Q: The target is a solute-binding protein family 3/N-terminal domain-containing protein from Pseudoalteromonas.

Target sequence: MKRLYYLALAWLSLLFINIPQAYSQNVPLTPITLSTTNDPRTPLYQQATQVLNVALAELGYELTVVTLPNKRSLSWANLGKVDGELFRVSDLDLASRPNLEQVEQAIAVVDQSVVGKDHIVVDGWPSMKDYTIAYERGTAFLDKNQARFKGVILVNDFHQAIELISMGRADITITSRATAARLLSVSPIMFADVKIHTPPLVEIKLHTYINKQLHPNLAKRLSHLLFKMKQNGRFEQLSQIE

Starting minibinder sequence: METEEEKKKKEIDKLVLELAEHYFKTLPSAEDMTDEELEEFVEILRKGRRALGPEGYKEVEQKVYSKFSLN

Predicted complex (target, then binder):
């Protein structure tokens, strides 16, 4: 309670320093709040908020993202206590959340891609049974799926995994396409016969969900804008994390 | 001694510390907050976002988590 009072006093003093005059000369954006359960430090959160700040501003909205308790992040979006949810899977159960509308263009894609020599074939999890994987210790996703591979070699980092692949002692490693591309580009001569295979082993699209009772056309307008931003390279540019 | 920019930075840093302390105390156990308390918290975040802009708000979030993100 008293901390909120001091925060209010600090904001009043900031507004007193001529900001109101500059602000009053511009058309104010409509506030919009999206909830999430995600940690603001994660690359996924930062990527999504960087894109959406720009996209929503072009539609006349000022975005605030708030991290809420798990039960309330999604339920408040459906009830209209916040305007929507930052991102959820494509197949979110909307029958139980009838006020939410999916932004059809994904705001993020989470992938796990297979890295190996040219002969590697990726056809979902069943194709992994023929391959020995080398991967970094403590990778929970892969730890849970060890039984799907022919063999497992735990290493200290991606570089060691690629060394084992180059020597023929492992067949593959698995990480995100973006991470693999970055790490392979650091020493392209050393990794010349190793590539990132398509399709990804796992690909999960994440979508913003908007309360359609509060904003009946926004999900469609935002999806259309995101599509244009993907076509002209702005989406990729804004998605880059420092 | 202190410039106007330095005074503004100190006020912003104080806000960052207070939001950080509140954020970490509420996020792990925010299930105990009433809806009214959580609404009040969200309104302060909205005002902070407006006052600091998108880049300033991003910096506040990251500083909050870096100061109090111990295992």
């Amino acid at each position: 309670m008293k901390r909120l009072y001091y925060l209010a006093l600090a904001w009043l003093s900031l507004l007193f320093i001529n900001i109101p005059q500059a602000y009053s000369q511009n058309v104010p954006l409509t506030p919009i709040t999206l909830s999430t359960t995600n940690d603001p430090r994660t690359p996924l959160y930062q990527q999504a908020t960087q894109v959406l700040n720009v996209a929503l501003a072009e539609l006349g909205y000022e975005l605030t993202v708030v991290t809420l308790p798990n039960k309330r992040s999604l339920s408040w979006a459906n009830l209209g206590k916040v305007d929507g949810e930052l991102f959820r899977v494509s197949d979110l159960d909307l029958a139980s959340r009838p006020n939410l509308e999916q932004v059809e263009q994904a705001i993020a894609v989470v992938d796990q891609s297979v890295v190996g020599k040219d002969h590697i074939v990726v056809d979902g999890w069943p194709s992994m049974k023929d391959y020995t994987i080398a991967y970094e210790r403590g990778t929970a996703f892969l730890d849970k799926n060890q039984a799907r591979f022919k063999g497992v070699i735990l290493v200290n980092d991606f570089h060691q995994a690629i060394e084992l692949i180059s020597m023929g002692r492992a067949d593959i490693t698995i990480t995100s396409r973006a991470t693999a591309a970055r790490l392979l580009s650091v020493s392209p001569i050393m990794f010349a016969d190793v590539k990132i295979h398509t399709p990804p082993l796992v690909e999960i699209k994440l979508h913003t969900y908007i309360n359609k009772q509060l904003h009946p056309n926004l999900a469609k307008r935002l999806s259309h804008l995101l599509f244009k931003m993907k076509q002209n390279g702005r989406f990729e540019q804004l998605s880059q994390i420092e | 001694m202190e410039t106007e920019e330095e005074k503004k930075k100190k006020e912003i840093d104080k806000l960052v510390l207070e939001l950080a302390e509140h954020y970490f105390k509420t996020l792990p156990s925010a299930e105990d907050m009433t809806d009214e308390e959580l609404e009040e918290f969200v309104e302060i975040l909205r005002k902070g976002r407006r006052a600091l802009g998108p880049e300033g708000y991003k910096e506040v979030e990251q500083k909050v988590y870096s100061k109090f993100s111990l295992n």

All structures and effects on binding here are computed predictions, not measurements.

The first round is D35L. In the binder's second helix, D35 forms salt bridges with target R72 and K81 and rests against W76. What does leucine do?

A: It is predicted to diminish binding sharply, leaving no reliable bound pose. Leucine cannot pair with those positive charges, which probably explains the loss.

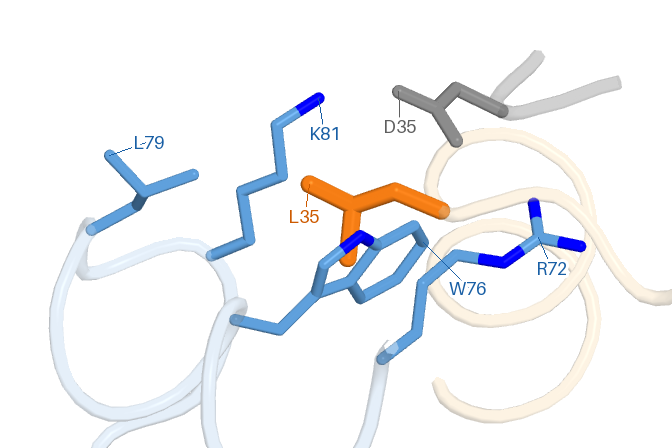
D35L overlaid on the earlier pose, with the old side chain gray, the new one orange, and target R72, W76, L79 and K81 blue. Here and below, any dashes link polar atoms that lie close in one sampled model; the text goes by what most predictions agree on, which may be fewer bonds.

Q: Binder R46, in the same helix, hydrogen-bonds to target T33. What about R46A?

A: Predicted binding is greatly diminished, and the binder's placement becomes uncertain. Alanine likely lacks both the reach and the hydrogen-bonding group needed here.

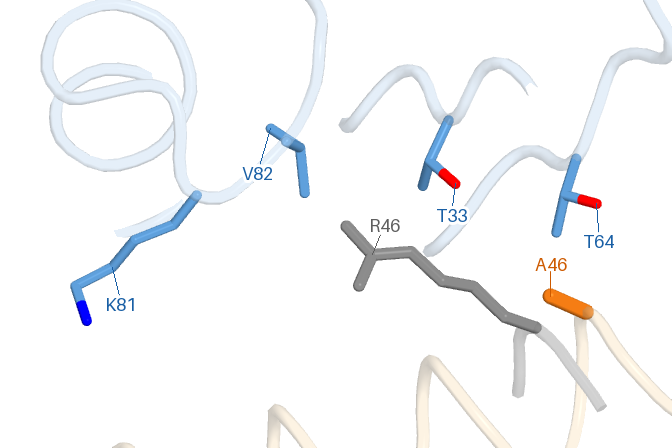
R46A beside target T33, T64, K81 and V82.

Q: R46M/Q62R replaces that arginine along with third-helix Q62, which grazes target Q46. How does the pair fare?

A: It too is predicted to diminish binding greatly, with no dependable pose. Methionine is long but uncharged and cannot donate arginine's hydrogen bond, so length alone may not suffice. Q62R could also contribute.

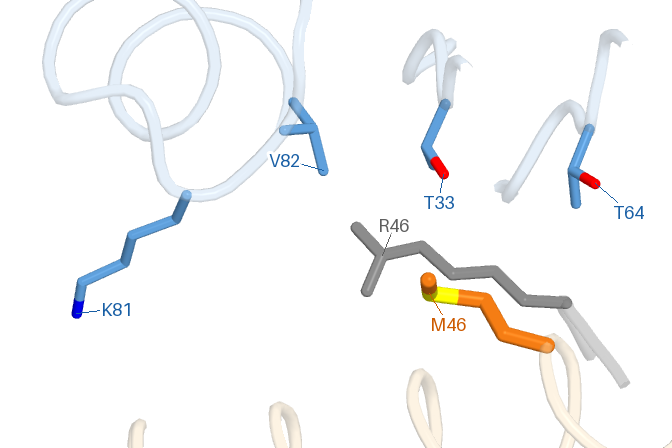
R46M beside target T33, T64, K81 and V82.

Q: D35Q returns to the aspartate facing target R72, W76 and K81. What happens with glutamine?

A: It is predicted to diminish binding, though less than leucine does, so the starting sequence remains the best design so far. The pose is unreliable, but the comparison suggests that polarity only partly makes up for the missing charge.

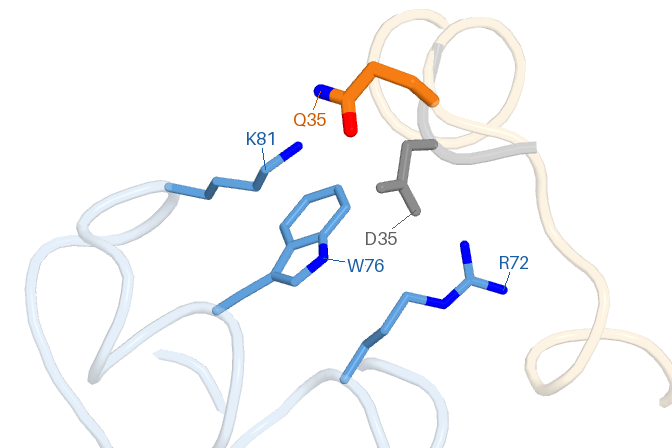
D35Q overlaid on the earlier pose, with target R72, W76 and K81.

Q: Binder L19, in the first helix, has no consistent target contact. What does L19A do?

A: It is predicted to boost binding and is carried forward. A19 has no consistent contact either, but the pose shifts: binder Y57 meets target T64, while binder D35 loses its bridge to target K81 and binder Y65 leaves target D39. A smaller side chain may let the binder settle differently, though the contacts do not explain the gain.

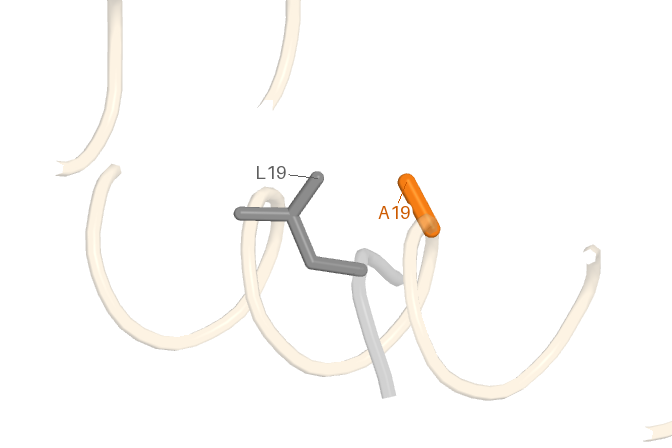
L19A with the old binder overlaid on the new pose and no target residue near enough to draw.

Q: In the second helix, binder V42 sits against target V66. And V42W?

A: Modelled binding is greatly diminished, and no convincing pose emerges. Tryptophan is probably too bulky for the space between helix and target strand.

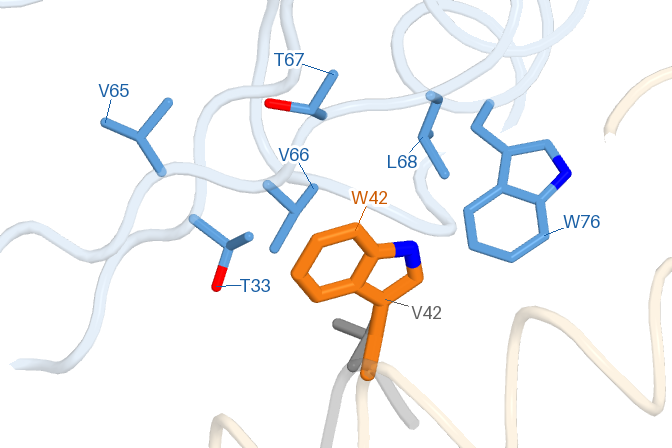
V42W among target T33, V65, V66, T67, L68 and W76.

Q: S66A changes a third-helix serine that just brushes target R41. Does it matter?

A: Predicted binding is essentially unchanged, so serine stays. The pose shifts, but alanine brushes the same arginine, suggesting that the hydroxyl adds little.

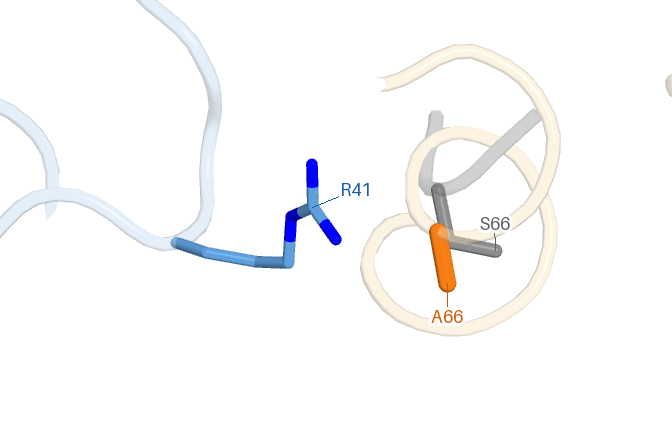
S66A near target R41.

Q: Binder L70, in the tail loop, lies against target T67. What comes of L70V?

A: Binding is expected to stay about level, and the mutation is not kept. In a shifted pose, valine only skims target R41, so leucine's contact seems dispensable.

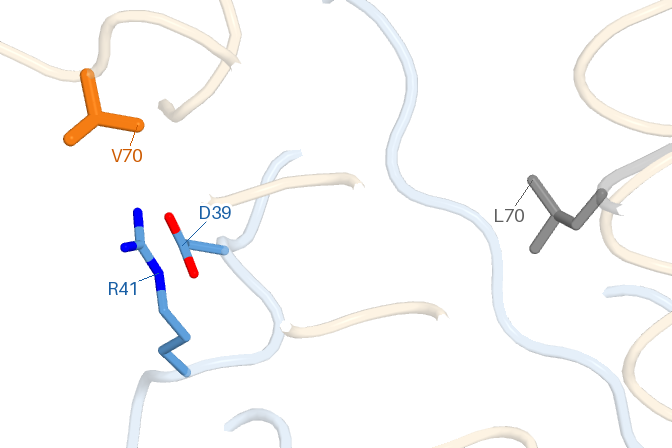
L70V with the old binder overlaid on the new pose, near target D39 and R41.

Q: Next is D35A/R49F. Binder D35 now pairs with target R72 and touches W76. Second-helix R49 forms a salt bridge with target E62, hydrogen-bonds to N53 and the L63 backbone, and lies along T64. What is the result?

A: The pair is predicted to diminish binding severely, with no trustworthy pose. Neither replacement can make the old polar interactions, which is the likely cause, but their shares cannot be separated.

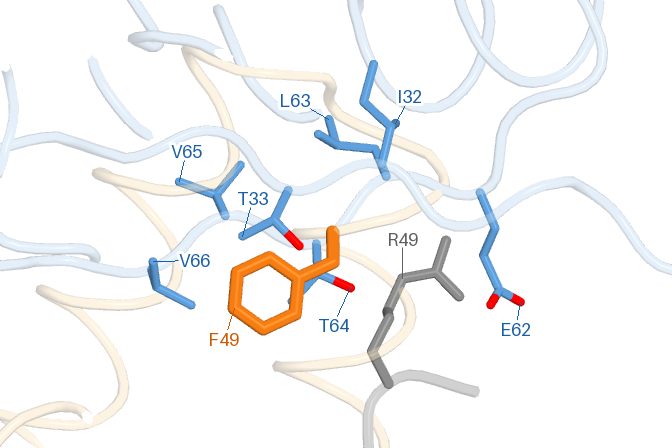
R49F overlaid on the earlier pose, with target I32, T33 and E62 through V66.

Q: E39A/G48L alters the second helix. Binder E39 touches target W76 and pairs with K81, while binder G48 has no regular partner. What follows?

A: Together they are predicted to boost binding greatly, and both join L19A in the best design so far. A39 only grazes target W76, and L48 settles against target F16. Binder Y23 and T26 gain contacts with target L12 and L4, respectively. Target K81 regains its bridge to binder D35 but loses a backbone hydrogen bond from binder R46. Better coverage of the target's hydrophobic N-terminal helix is a plausible reason, although neither mutation is tested alone.

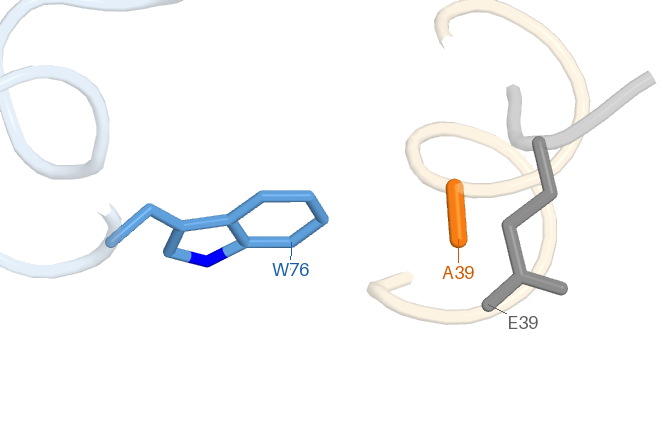
E39A near target W76, with the old binder overlaid on the new pose.

Q: First-helix I12 contacts target P20, and second-helix A51 lightly touches target F16, I19 and Y23. What about I12E/A51Y?

A: Predicted binding holds steady, and neither is kept. Both new side chains meet target I19. Binder E40 gains target L9 while binder V42 loses target V66, so the changes may offset each other.

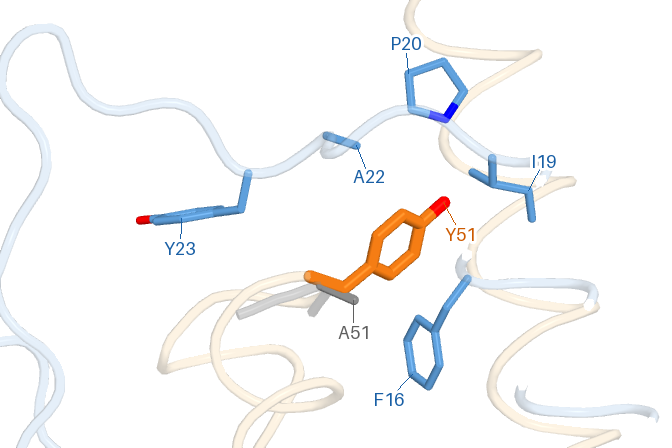
A51Y with target F16, I19, P20, A22 and Y23.

Q: Second-helix E40 skims target Y5 and L9, while binder R49 still engages target N53, E62, L63 and T64. How does E40Y/R49Q do?

A: It is predicted to diminish binding steeply. Y40 rests on target L9, which binder I44 no longer does. Q49 hydrogen-bonds to target T64 and the L63 backbone but loses the links to N53 and E62, and binder R50 stops packing against E62. Losing R49's charge and reach would fit both variants at that position, although each includes another mutation.

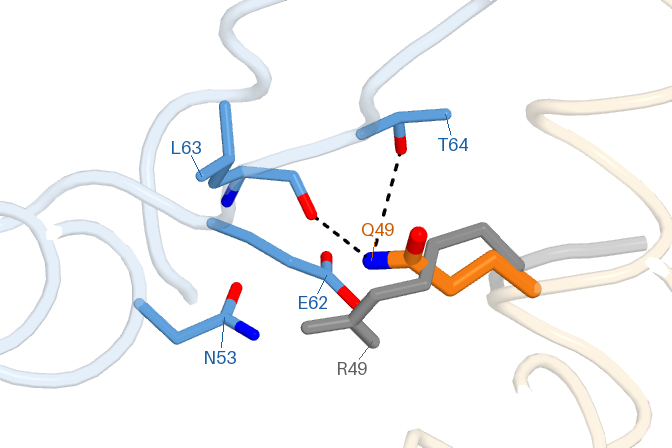
R49Q with target N53, E62, L63 and T64.

Q: Binder R50 lies against target E62 in a salt bridge, next to the lightly engaged binder A51. What does R50P/A51V do to this end of the second helix?

A: Computed binding hardly moves, and the pair is set aside. P50 only grazes target Y23 and E62, while V51 nestles against target F16 and I19. Among other changes, binder I12 gains target Y23 and binder A30 loses its backbone hydrogen bond to target R72. New packing may compensate, or R50's salt bridge may matter little.

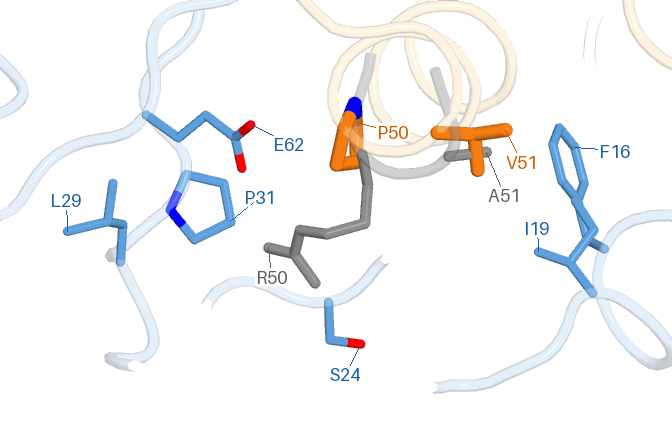
R50P/A51V with target F16, I19, S24, L29, P31 and E62.

Q: Binder A30, in the loop before the second helix, touches target P69 and makes that backbone bond to R72. And A30L?

A: Leucine is predicted to boost binding and is carried forward. It spreads across target T67, L68 and P69, though the backbone bond is gone. Binder V16, A39 and E40 gain contacts with target I19, W76 and L9, respectively, while binder V42 leaves target V66. The larger side chain probably covers surface that alanine leaves exposed.

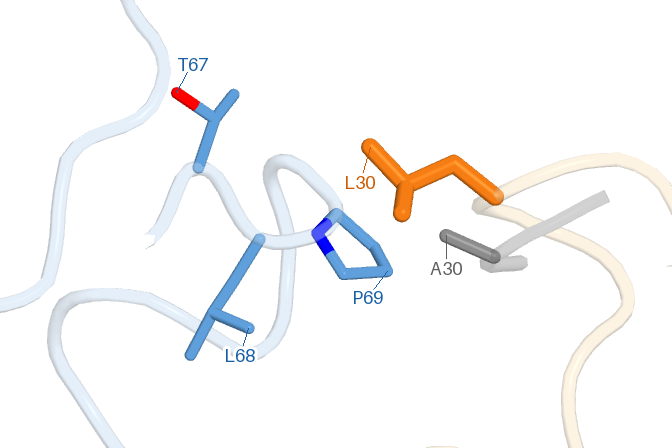
A30L against target T67, L68 and P69.

Q: L15V/L30A changes the binder's first-helix L15, which brushes the target's own L15, and the leucine covering target T67 to P69. What happens?

A: The combination is predicted to diminish binding. V15 sits against target L15, but A30 reaches only target P69. Binder V42 regains target V66, and binder L70 loses target D39. Given the previous round, removing L30 is the likelier cause, though V15's effect is not isolated.

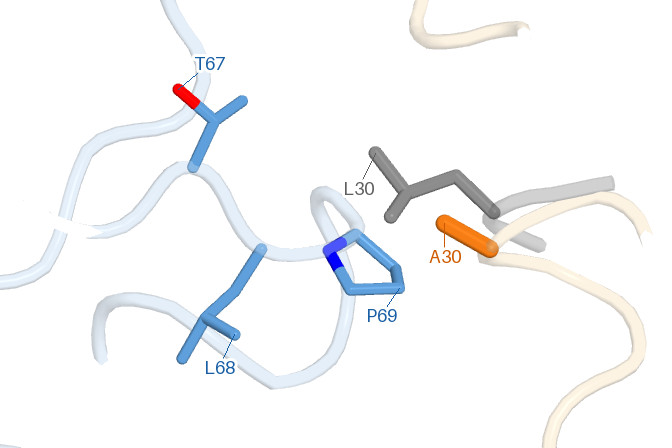
L30A beside target T67, L68 and P69.

Q: Which design is best overall?

A: L19A/A30L/E39A/G48L, which has a confidently modelled interface and is predicted to boost binding greatly over the start.

Its sequence: METEEEKKKKEIDKLVLEAAEHYFKTLPSLEDMTDEELAEFVEILRKLRRALGPEGYKEVEQKVYSKFSLN

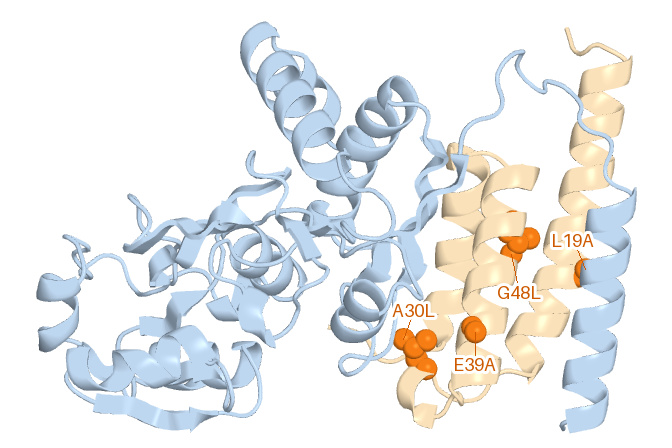
The final complex, with the target pale blue, the binder pale orange, and the L19A/A30L/E39A/G48L side chains as orange spheres.

Q: What does this target want from a binder?

A: The predictions favor charged anchors on the binder's second helix: aspartate at 35 facing target R72, arginine at 46 near target T33 and T64, and probably arginine at 49 for target N53, E62 and the L63 backbone.

Around these, they favor hydrophobic coverage, with binder L30 on target T67 to P69 and binder L48 on target F16, the latter supported only together with A39. Binder Y23, T26 and I44 also line the target's N-terminal helix. At binder position 19, which ends up against target W11 and L12, alanine is preferred to leucine.

The mutations tried at binder positions 12, 50, 51, 66 and 70 make little predicted difference. The predictions argue against neutralizing the charged anchors or putting a side chain as large as tryptophan at binder position 42.